MT1330 is an uncharacterized protein from Mycobacterium tuberculosis. The site of interest is a short loop between two helices, together with a nearby patch toward the protein's C-terminus.

Target sequence: MFTRRFAASMVGTTLTAATLGLAALGFAGTASASSTDEAFLAQLQADGITPPSAARAIKDAHAVCDALDEGHSAKAVIKAVAKATGLSAKGAKTFAVDAASAYCPQYVTSS

Starting antibody Fv: VH: QITLKESGPTLVKPTQTLTLTCTVSGFSLTSSRVHWIRQPPGKALEWLGVILLKGKVYYNAAFMSRLTITKDNSKNQVVLTMNNMDPVDTATYYCARAESAEHYFDYWGQGTLVTVSS VL: DIQMTQSPSSLSASVGDRVTITCKASQDIDDDLAWYQQKPGKAPKLLIYDASNRFTGVPDRFSGSGYGTDFTFTISSLQPEDIATYFCQQDEVFPFTFGQGTKLEIK

Here is the predicted structure of the unmutated complex.
Amino acid sequence: MFTRRFAASMVGTTLTAATLGLAALGFAGTASASSTDEAFLAQLQADGITPPSAARAIKDAHAVCDALDEGHSAKAVIKAVAKATGLSAKGAKTFAVDAASAYCPQYVTSS
Amino acid sequence: QITLKESGPTLVKPTQTLTLTCTVSGFSLTSSRVHWIRQPPGKALEWLGVILLKGKVYYNAAFMSRLTITKDNSKNQVVLTMNNMDPVDTATYYCARAESAEHYFDYWGQGTLVTVSS
Amino acid sequence: DIQMTQSPSSLSASVGDRVTITCKASQDIDDDLAWYQQKPGKAPKLLIYDASNRFTGVPDRFSGSGYGTDFTFTISSLQPEDIATYFCQQDEVFPFTFGQGTKLEIK
């Protein structure tokens, strides 16, 4: 479950593969931690996002990038993240931007 | 300055293959998606397809297997090929940019009129 | 495919008038709708994205609203340079589809 101190999670819902597809895509990821993974997790912490585990956050971040690579819009990906994580719209956008900045920066526009 | 420009033949005979090149400037094909859209004279715009950042292509099924879209990121070029041209394919052809993961078209080429007639 | 139906197909109005154009989608597209202006012999220009957001540099007199299937585009005070054809576009799902356009003239 993903949380933020003020509005991050209303239900503390865990991500399901059927709702978002992020968990299913995450099975293809590697188990090894990297300096990119550490920087991403540090950025989530700086932004006040607490994932249920480091592994879940990294899997969901890769699923964000996979959805963008398949032609989905940033808006559609943010909605899917919010639904799957229980984060607010603002929290889901922050997560998606942190994920894209770390793993698929080609999708981060301006600045 | 962001620009797109379509180039290629303006007159094509029925059954021939059309090849149009979209040359882009002011942005990278590794960070923006490029779409092809056409407009028959006096009619609505028709979306033809998109090439995504990593080269995957989606086509409008109405044009079936007649379309091929490719790109060369280093040359800043996106190429549309349309087989078996017919007079009903007479239209102005545009390439247009969708910034990174957006689905609306913020910059368009000037368009090129392609006439298909004997 | 999602059909986009515009009303009216043509419109004549005076400088200073409020102009309203509507666009109806054949199914729910949330706010995934853009409006374009096209002058004769020119490429379309983006005016509105996400149903209600003005694109950079677009004058304040242009606005949009709507959600779901029914969308409205408004010019609050028509100017002579606004003579053009206006199109809506759904960007929810491939293939993207466009309205047939509204031709706007100054009388």
């Amino acid at each position: 479950m993903f949380t933020r101190r003020f509005a991050a999670s209303m239900v503390g819902t865990t991500l399901t593969a059927a709702t978002l597809g992020l968990a299913a895509l995450g099975f293809a990821g590697t188990a090894s931690a990297s300096s990119t993974d550490e920087a991403f997790l540090a950025q989530l912490q700086a932004d006040g996002i607490t994932p249920p585990s480091a592994a879940r956050a990294i899997k969901d971040a890769h699923a964000v990038c996979d959805a963008l690579d398949e032609g989905h819009s940033a808006k559609a990906v943010i909605k899917a993240v919010a639904k799957a994580t229980g984060l607010s719209a603002k929290g889901a956008k922050t997560f998606a931007v942190d994920a894209a900045s770390a793993y698929c920066p080609q999708y981060v526009t301006s600045s | 300055q962001i620009t797109l420009k379509e180039s290629g033949p303006t007159l094509v005979k029925p059954t021939q293959t059309l090849t149009l090149t979209c040359t882009v400037s002011g942005f990278s094909l590794t960070s923006s998606r490029v779409h092809w859209i056409r407009q028959p004279p006096g009619k609505a715009l028709e979306w033809l397809g998109v090439i995504l950042l990593k080269g995957k292509v989606y086509y409008n099924a109405a044009f079936m297997s007649r379309l091929t879209i490719t790109k060369d990121n280093s040359k800043n070029q996106v190429v549309l090929t349309m087989n078996n041209m017919d007079p009903v394919d007479t239209a102005t052809y545009y390439c247009a940019r969708a910034e990174s993961a957006e689905h609306y078209f913020d910059y368009w080429g000037q368009g090129t009129l392609v006439t298909v007639s004997s | 495919d999602i059909q986009m139906t515009q009303s009216p197909s043509s419109l004549s109005a005076s400088v200073g008038d409020r102009v309203t154009i509507t666009c109806k989608a054949s199914q729910d597209i949330d706010d995934d709708l853009a409006w374009y202006q096209q002058k004769p012999g020119k490429a379309p220009k983006l005016l509105i994205y996400d149903a209600s957001n003005r694109f950079t540099g677009v004058p304040d007199r242009f606005s949009g609203s709507g959600y779901g299937t029914d969308f409205t585009f408004t010019i609050s005070s028509l100017q002579p340079e606004d003579i053009a054809t206006y199109f809506c576009q759904q960007d929810e799902v491939f293939p993207f589809t466009f309205g047939q356009g509204t031709k706007l003239e100054i009388k």

Every structure and binding outcome here comes from computation, with no experimental measurements behind it. Antibody residues carry H: for the heavy chain or L: for the light chain, and are numbered sequentially along each. Target residues have no prefix.

At the start, H:R33 and H:H103 hydrogen-bond to the backbone in and around the G71–S73 loop. On one side, H:K54 and H:K56 pair with acidic D69 and E70. On the other, light-chain aspartates meet basic K75 and K79. Each mutant is compared with its parent, the best design so far.

## Threonine at H:31

H:S31, in CDR-H1, only grazes Q106. What does H:S31T do?

Prediction: The mutant ties with the parent in silico and is set aside. Threonine's extra methyl group lets it rest against Q106, but that contact appears to be worth little.

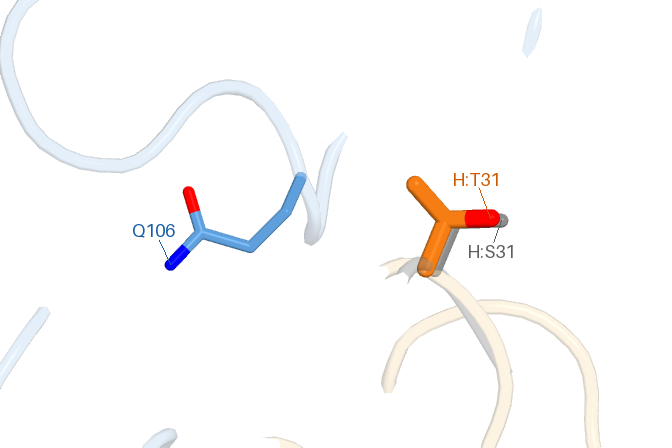
H:S31T beside Q106, with the old side chain gray, the new one orange and the target blue. These views use one predicted model apiece and draw its polar contacts as dashes; the text goes by what most predictions agree on, which may be fewer bonds.

## Changes across the heavy-chain loops

H:R33 bonds to the backbone of L68, G71 and H72. H:L53 lies against Q106 and Y107, H:S100 against Y107, and H:A101 against A74. How does H:R33H + H:L53W + H:S100Q + H:A101F fare?

Prediction: It underperforms badly in silico, and no reliable binding pose emerges. Added bulk at close contacts may be responsible, though no single replacement can be blamed.

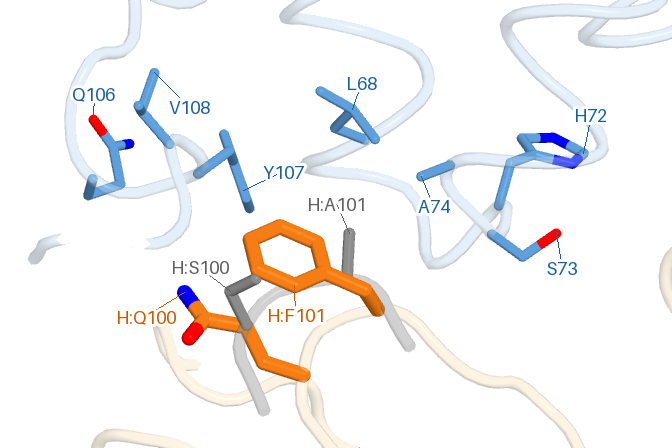
H:A101F and H:S100Q near A74, Q106 and Y107.

## Lysine at H:33

H:R33K keeps the positive charge of the arginine that bonds to L68, G71 and H72. What happens?

Prediction: The two designs are level in silico, so the parent stays. Lysine makes no lasting target contact, although new backbone bonds from H:S100 to Q106 and H:E102 to M1 may compensate.

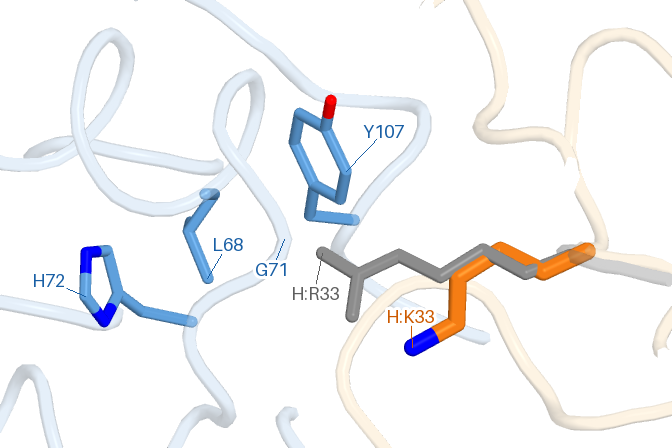
H:R33K with L68, G71, H72 and Y107.

## Tyrosine at L:94

L:F94, in CDR-L3, just brushes G71. What comes of adding a hydroxyl with L:F94Y?

Prediction: This mutant outperforms the parent in silico and takes its place. Tyrosine hydrogen-bonds to the G71 backbone, and H:H103 settles against H72. Glycine leaves its backbone accessible, so the hydroxyl probably gains a partner with little movement of the ring.

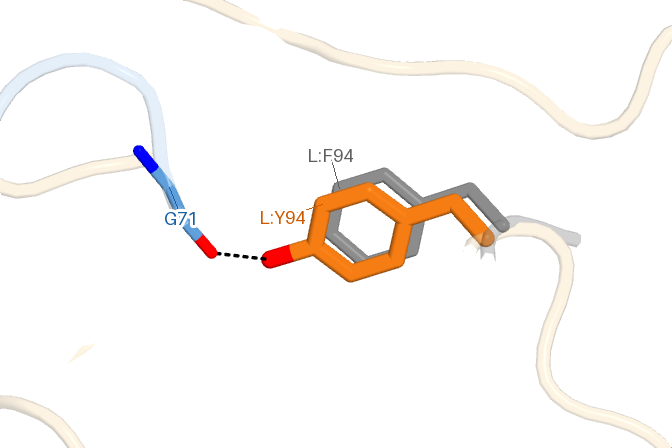
L:F94Y next to G71.

## Valine at H:31

H:S31 still has only glancing contact with Q106. How does H:S31V compare?

Prediction: It underperforms in silico. Valine presses against Q106, while H:R33 loses its bonds to G71 and H72. Losing those bonds was tolerated earlier, so the contacts do not fully explain the drop.

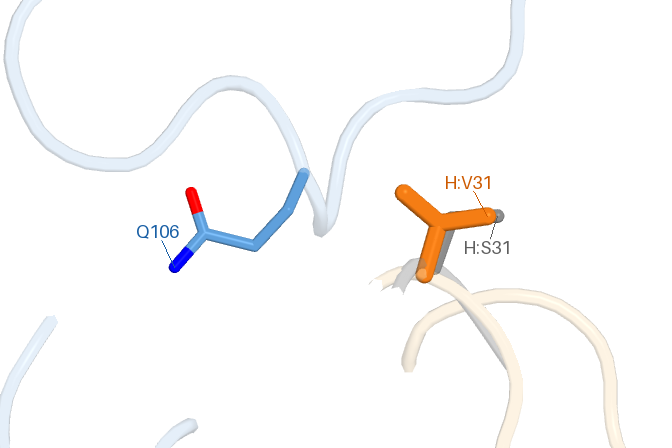
H:S31V beside Q106.

## Tryptophan at H:53

H:L53, in CDR-H2, sits against Q106 and Y107. What is the effect of H:L53W?

Prediction: The mutant underperforms by a wide margin in silico. Tryptophan keeps that packing and adds hydrogen bonds to D69 and Y107, while H:R33 loses its bond to H72. The large ring may strain the fit, but the contacts alone do not account for such a loss.

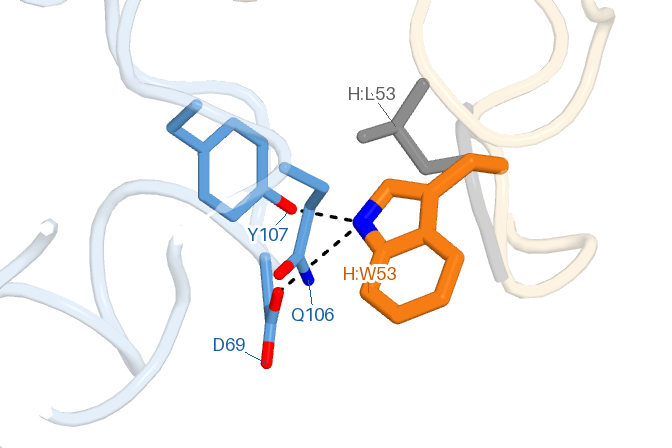
H:L53W among D69, Q106 and Y107.

## Alanine at H:32

H:S32 has no consistent contact with the target. Does H:S32A matter?

Prediction: Little changes in silico, and the parent is kept. Alanine also stays clear of the target, and new CDR-H3 contacts with M1 and F2 bring no net benefit.

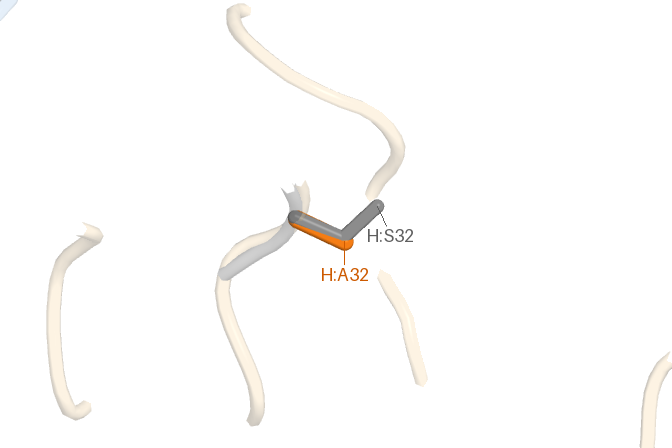
H:S32A, with the old binder overlaid on the new pose.

## H:33 and outlying positions

H:R33 holds the backbone around G71, whereas H:V57, L:N53 and L:E92 have no regular target partners. What about H:R33K + H:V57T + L:N53T + L:E92H?

Prediction: In silico, it slightly underperforms. None of the new residues engages the target steadily, and some packing on E70 and H72 disappears. The small cost cannot be assigned to one replacement.

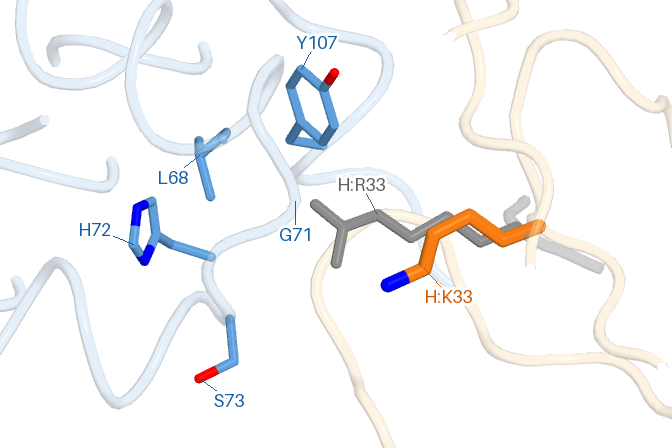
H:R33K near L68, the G71–S73 loop and Y107.

## Arginine at H:54

H:K54 lies against D69 and forms a salt bridge with it. How does H:K54R perform?

Prediction: Arginine underperforms lysine in silico. Its contacts with D69 are the same, though H:H103 slips off H72. Since the charge is unchanged, the broader tip of arginine may be a poorer fit here.

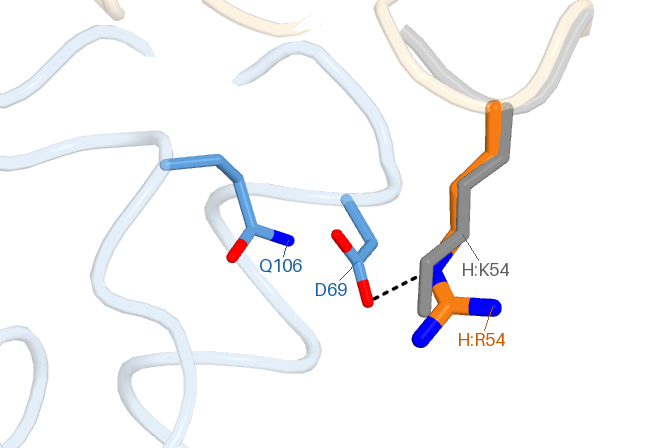
H:K54R with D69 and Q106.

## H:58 and outlying positions

H:Y58 rests on E70 and bonds to its backbone, while H:A98, L:N53 and L:E92 lack stable target contacts. What follows from H:Y58H + H:A98S + L:N53T + L:E92H?

Prediction: The combination slightly outperforms in silico and becomes the parent. The smaller H:H58 keeps the E70 backbone bond, the other new residues remain unengaged, and H:S100 gains a bond to the Q106 backbone. A subtle loop adjustment is plausible, but the credit belongs to the set.

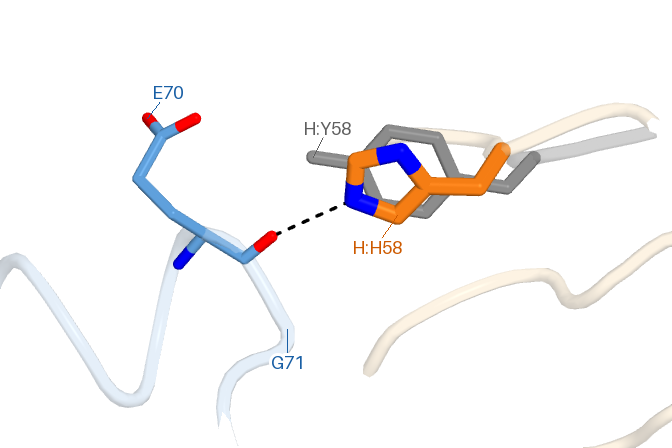
H:Y58H beside E70 and G71.

## Polar replacements in CDR-H1 and CDR-H3

H:S31 now has no steady partner. H:R33 bonds around G71, H:A101 meets A74, and H:H103 spans G71 to S73. How does H:S31N + H:R33K + H:A101S + H:H103N do?

Prediction: It roughly matches the parent in silico and is not kept. H:N31 skims Q106, and H:S101 preserves the A74 contacts. Both H:K33 and H:N103 bond to the G71 backbone while L:Y94 lets go, suggesting that donors compete there.

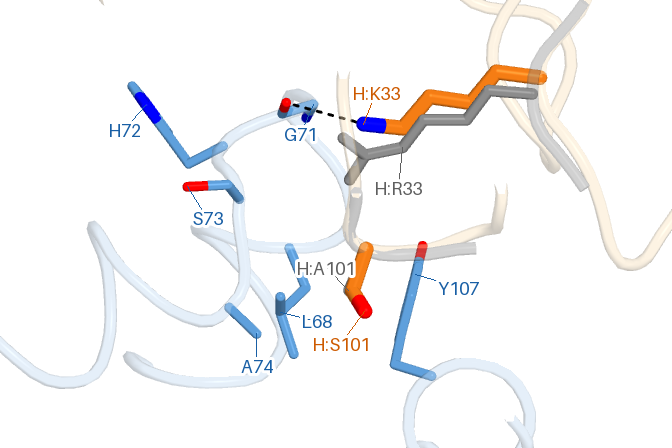
H:A101S and H:R33K around L68, G71 and A74.

## H:33 and the CDR-H3 tip

H:E102 lightly touches A74, and H:R33, H:A101 and H:H103 hold the same stretch as before. Where does H:R33K + H:A101S + H:E102S + H:H103N land?

Prediction: It draws level in silico, leaving the parent in place. H:K33 and H:N103 again bond to G71, H:S101 holds A74, and H:S102 grazes S73. L:Y94 switches to the E70 backbone, another hint of crowding at G71.

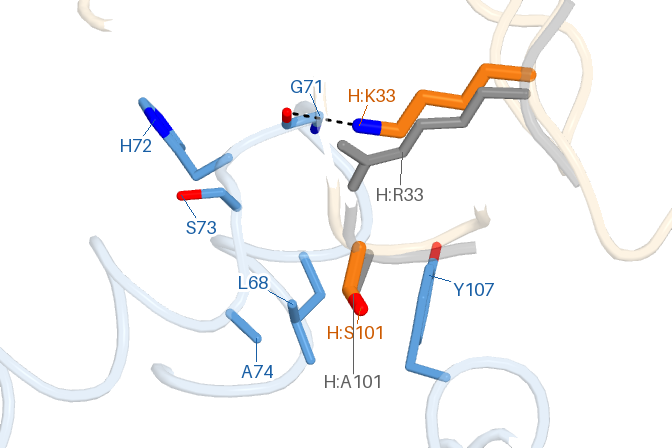
H:A101S and H:R33K along G71–A74, with L68 and Y107.

## Shifting the charge

H:K54 pairs with D69 and H:R33 with the backbone around G71, while H:V57 and L:H92 have no firm contacts. What does H:R33K + H:K54G + H:V57T + L:H92D yield?

Prediction: A slight underperformance in silico. None of the new residues holds the target, and H:H103 loses contacts with H72 and S73. The missing D69 salt bridge may contribute, but its effect is not isolated.

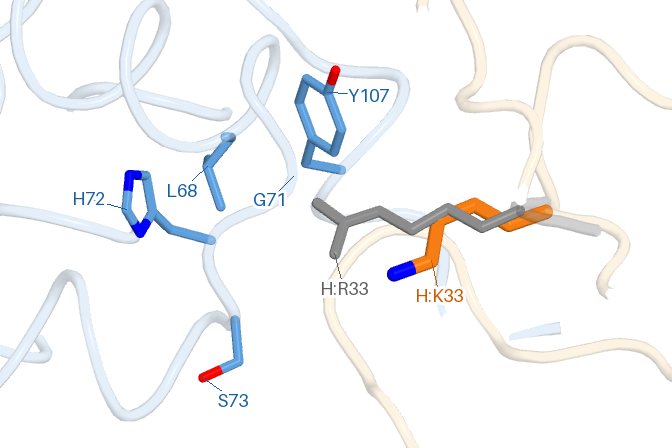
H:R33K facing L68, G71, H72 and S73.

## Asparagine at H:103

H:H103 bonds to the G71 and S73 backbone and leans on H72 and S73. What does H:H103N do alone?

Prediction: It outperforms in silico and is carried forward. Asparagine retains only the G71 bond, so added contacts cannot explain the gain. A compact amide may simply sit more comfortably against this loop than a ring does.

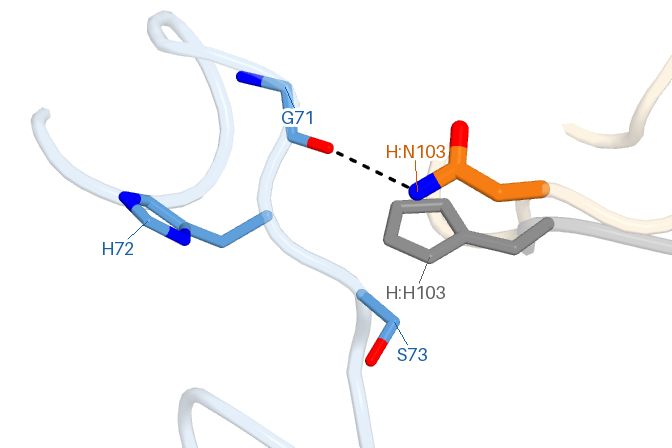
H:H103N against G71, H72 and S73.

## Changes in CDR-H2 and CDR-H3

H:L52 covers E70 and G71, H:K56 pairs with E70, H:S100 contacts Q106 and Y107, and H:E102 brushes S73 and A74. What happens with H:L52T + H:K56D + H:S100F + H:E102I?

Prediction: This mutant severely underperforms in silico, with no dependable pose to inspect. Aspartate could repel E70 and phenylalanine could crowd Y107, though neither is tested alone.

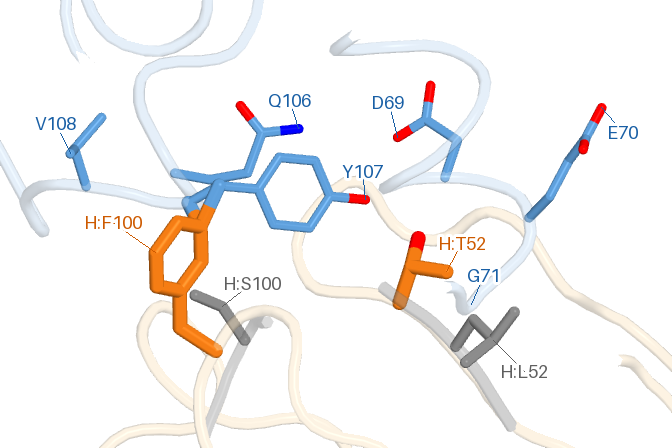
H:S100F and H:L52T near E70, G71, Q106 and Y107.

## Revisiting H:33

H:R33 still bonds to L68, G71 and H72. With H:N103 in place, how does H:R33K behave?

Prediction: Lysine is on a par with arginine in silico, and arginine stays. H:K33 bonds to the G71 backbone as L:Y94 loses its own bond there, apparently an even trade.

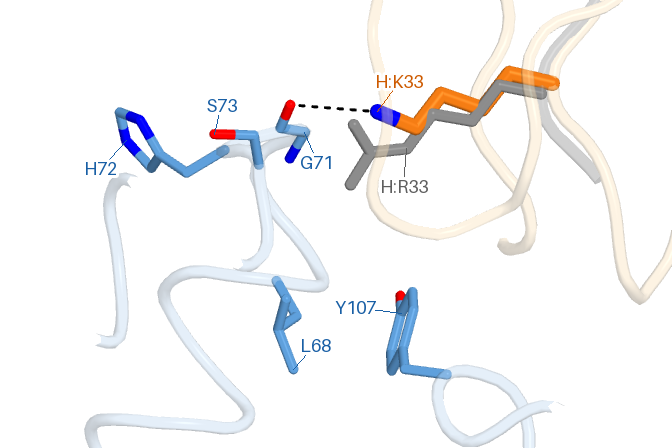
H:R33K beside L68 and the G71–S73 loop.

## Serine at H:101

H:A101 nestles against A74, and their backbones share a hydrogen bond. What difference does H:A101S make?

Prediction: Essentially none in silico, so the parent stands. Serine keeps these contacts, probably because it is small and the bond does not involve the side chain.

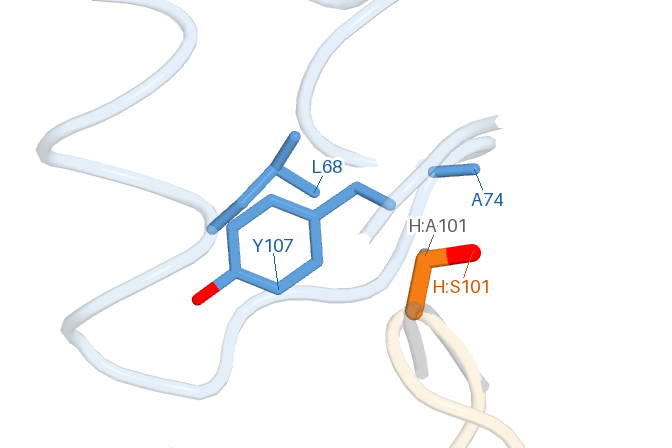
H:A101S with L68, A74 and Y107.

## A combination including H:105

H:S31 and H:F105 lack steady target contacts, while H:R33 binds around G71 and H:A101 meets A74. How does H:S31V + H:R33K + H:A101S + H:F105L compare?

Prediction: The result is a near tie in silico, and the parent remains. H:V31 rests on Q106, H:K33 bonds to G71 as L:Y94 releases it, and H:S101 keeps A74. The earlier cost of valine seems to depend on its surroundings.

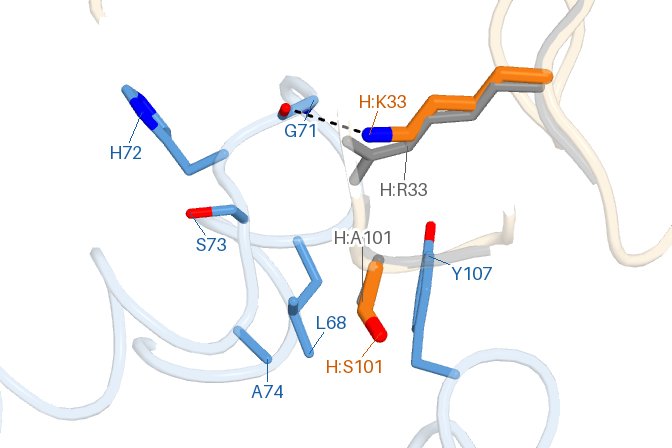
H:A101S and H:R33K near G71, A74 and Y107.

## Reversions and other replacements

H:H58 bonds to the E70 backbone and H:N103 to that of G71. H:E102 skims S73 and A74, and H:S32 has no stable partner. What comes of H:S32A + H:H58Y + H:E102L + H:N103H?

Prediction: It underperforms heavily in silico. H:Y58 keeps the E70 bond, H:H103 regains its loop contacts and touches F2, and neither H:A32 nor H:L102 engages. Undoing H:H103N probably contributes, as may repulsion from R5, now close to H:K56.

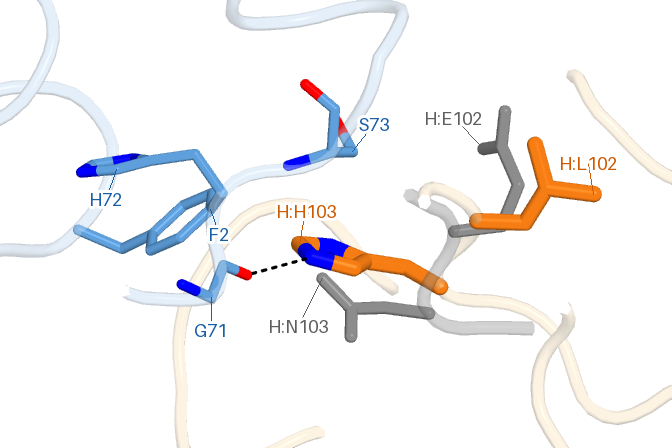
H:N103H and H:E102L near F2 and G71–S73, with the old binder overlaid on the new pose.

## What this target wants

The best design carries H:Y58H + H:A98S + H:H103N + L:N53T + L:E92H + L:F94Y. It far outperforms the starting antibody in silico, and its interface is predicted with confidence.

Final sequence: VH: QITLKESGPTLVKPTQTLTLTCTVSGFSLTSSRVHWIRQPPGKALEWLGVILLKGKVHYNAAFMSRLTITKDNSKNQVVLTMNNMDPVDTATYYCARSESAENYFDYWGQGTLVTVSS VL: DIQMTQSPSSLSASVGDRVTITCKASQDIDDDLAWYQQKPGKAPKLLIYDASTRFTGVPDRFSGSGYGTDFTFTISSLQPEDIATYFCQQDHVYPFTFGQGTKLEIK

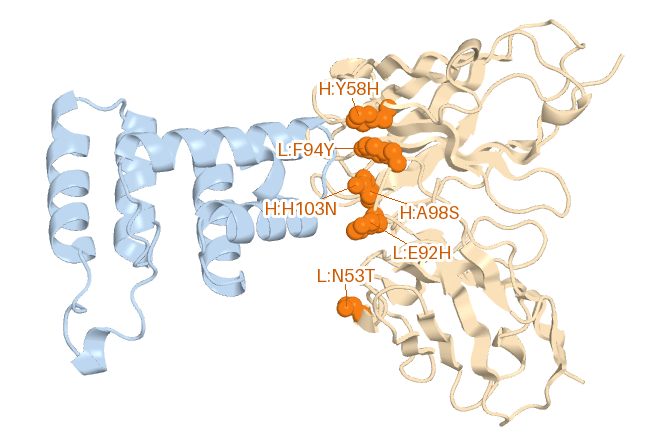
The final complex, with the target pale blue, the binder pale orange and side chains that differ from the start as orange spheres.

The predictions favor well-placed hydrogen-bond donors around the G71 backbone. Tyrosine at L:94 and asparagine at H:103 are the only replacements shown to help individually. Nearby, H:33 accepts arginine or lysine, and histidine at H:58 maintains the bond to the E70 backbone.

On either side, the favored design matches the target's charges. Lysines at H:54 and H:56 face D69 and E70. Aspartates at L:31, L:32 and L:50 face K75, and L:D30 faces K79, although these acids are never varied. Modest side chains complete the fit: leucines at H:52 and H:53, serine at H:100, and alanine or serine at H:101.

The predictions argue against tryptophan at H:53 and arginine at H:54. More tentatively, because the evidence comes from combinations, they disfavor an acid at H:56, bulk at H:100 or H:101, and hydrophobic residues at H:102. On this surface, extra contacts alone are a poor guide to better predicted binding.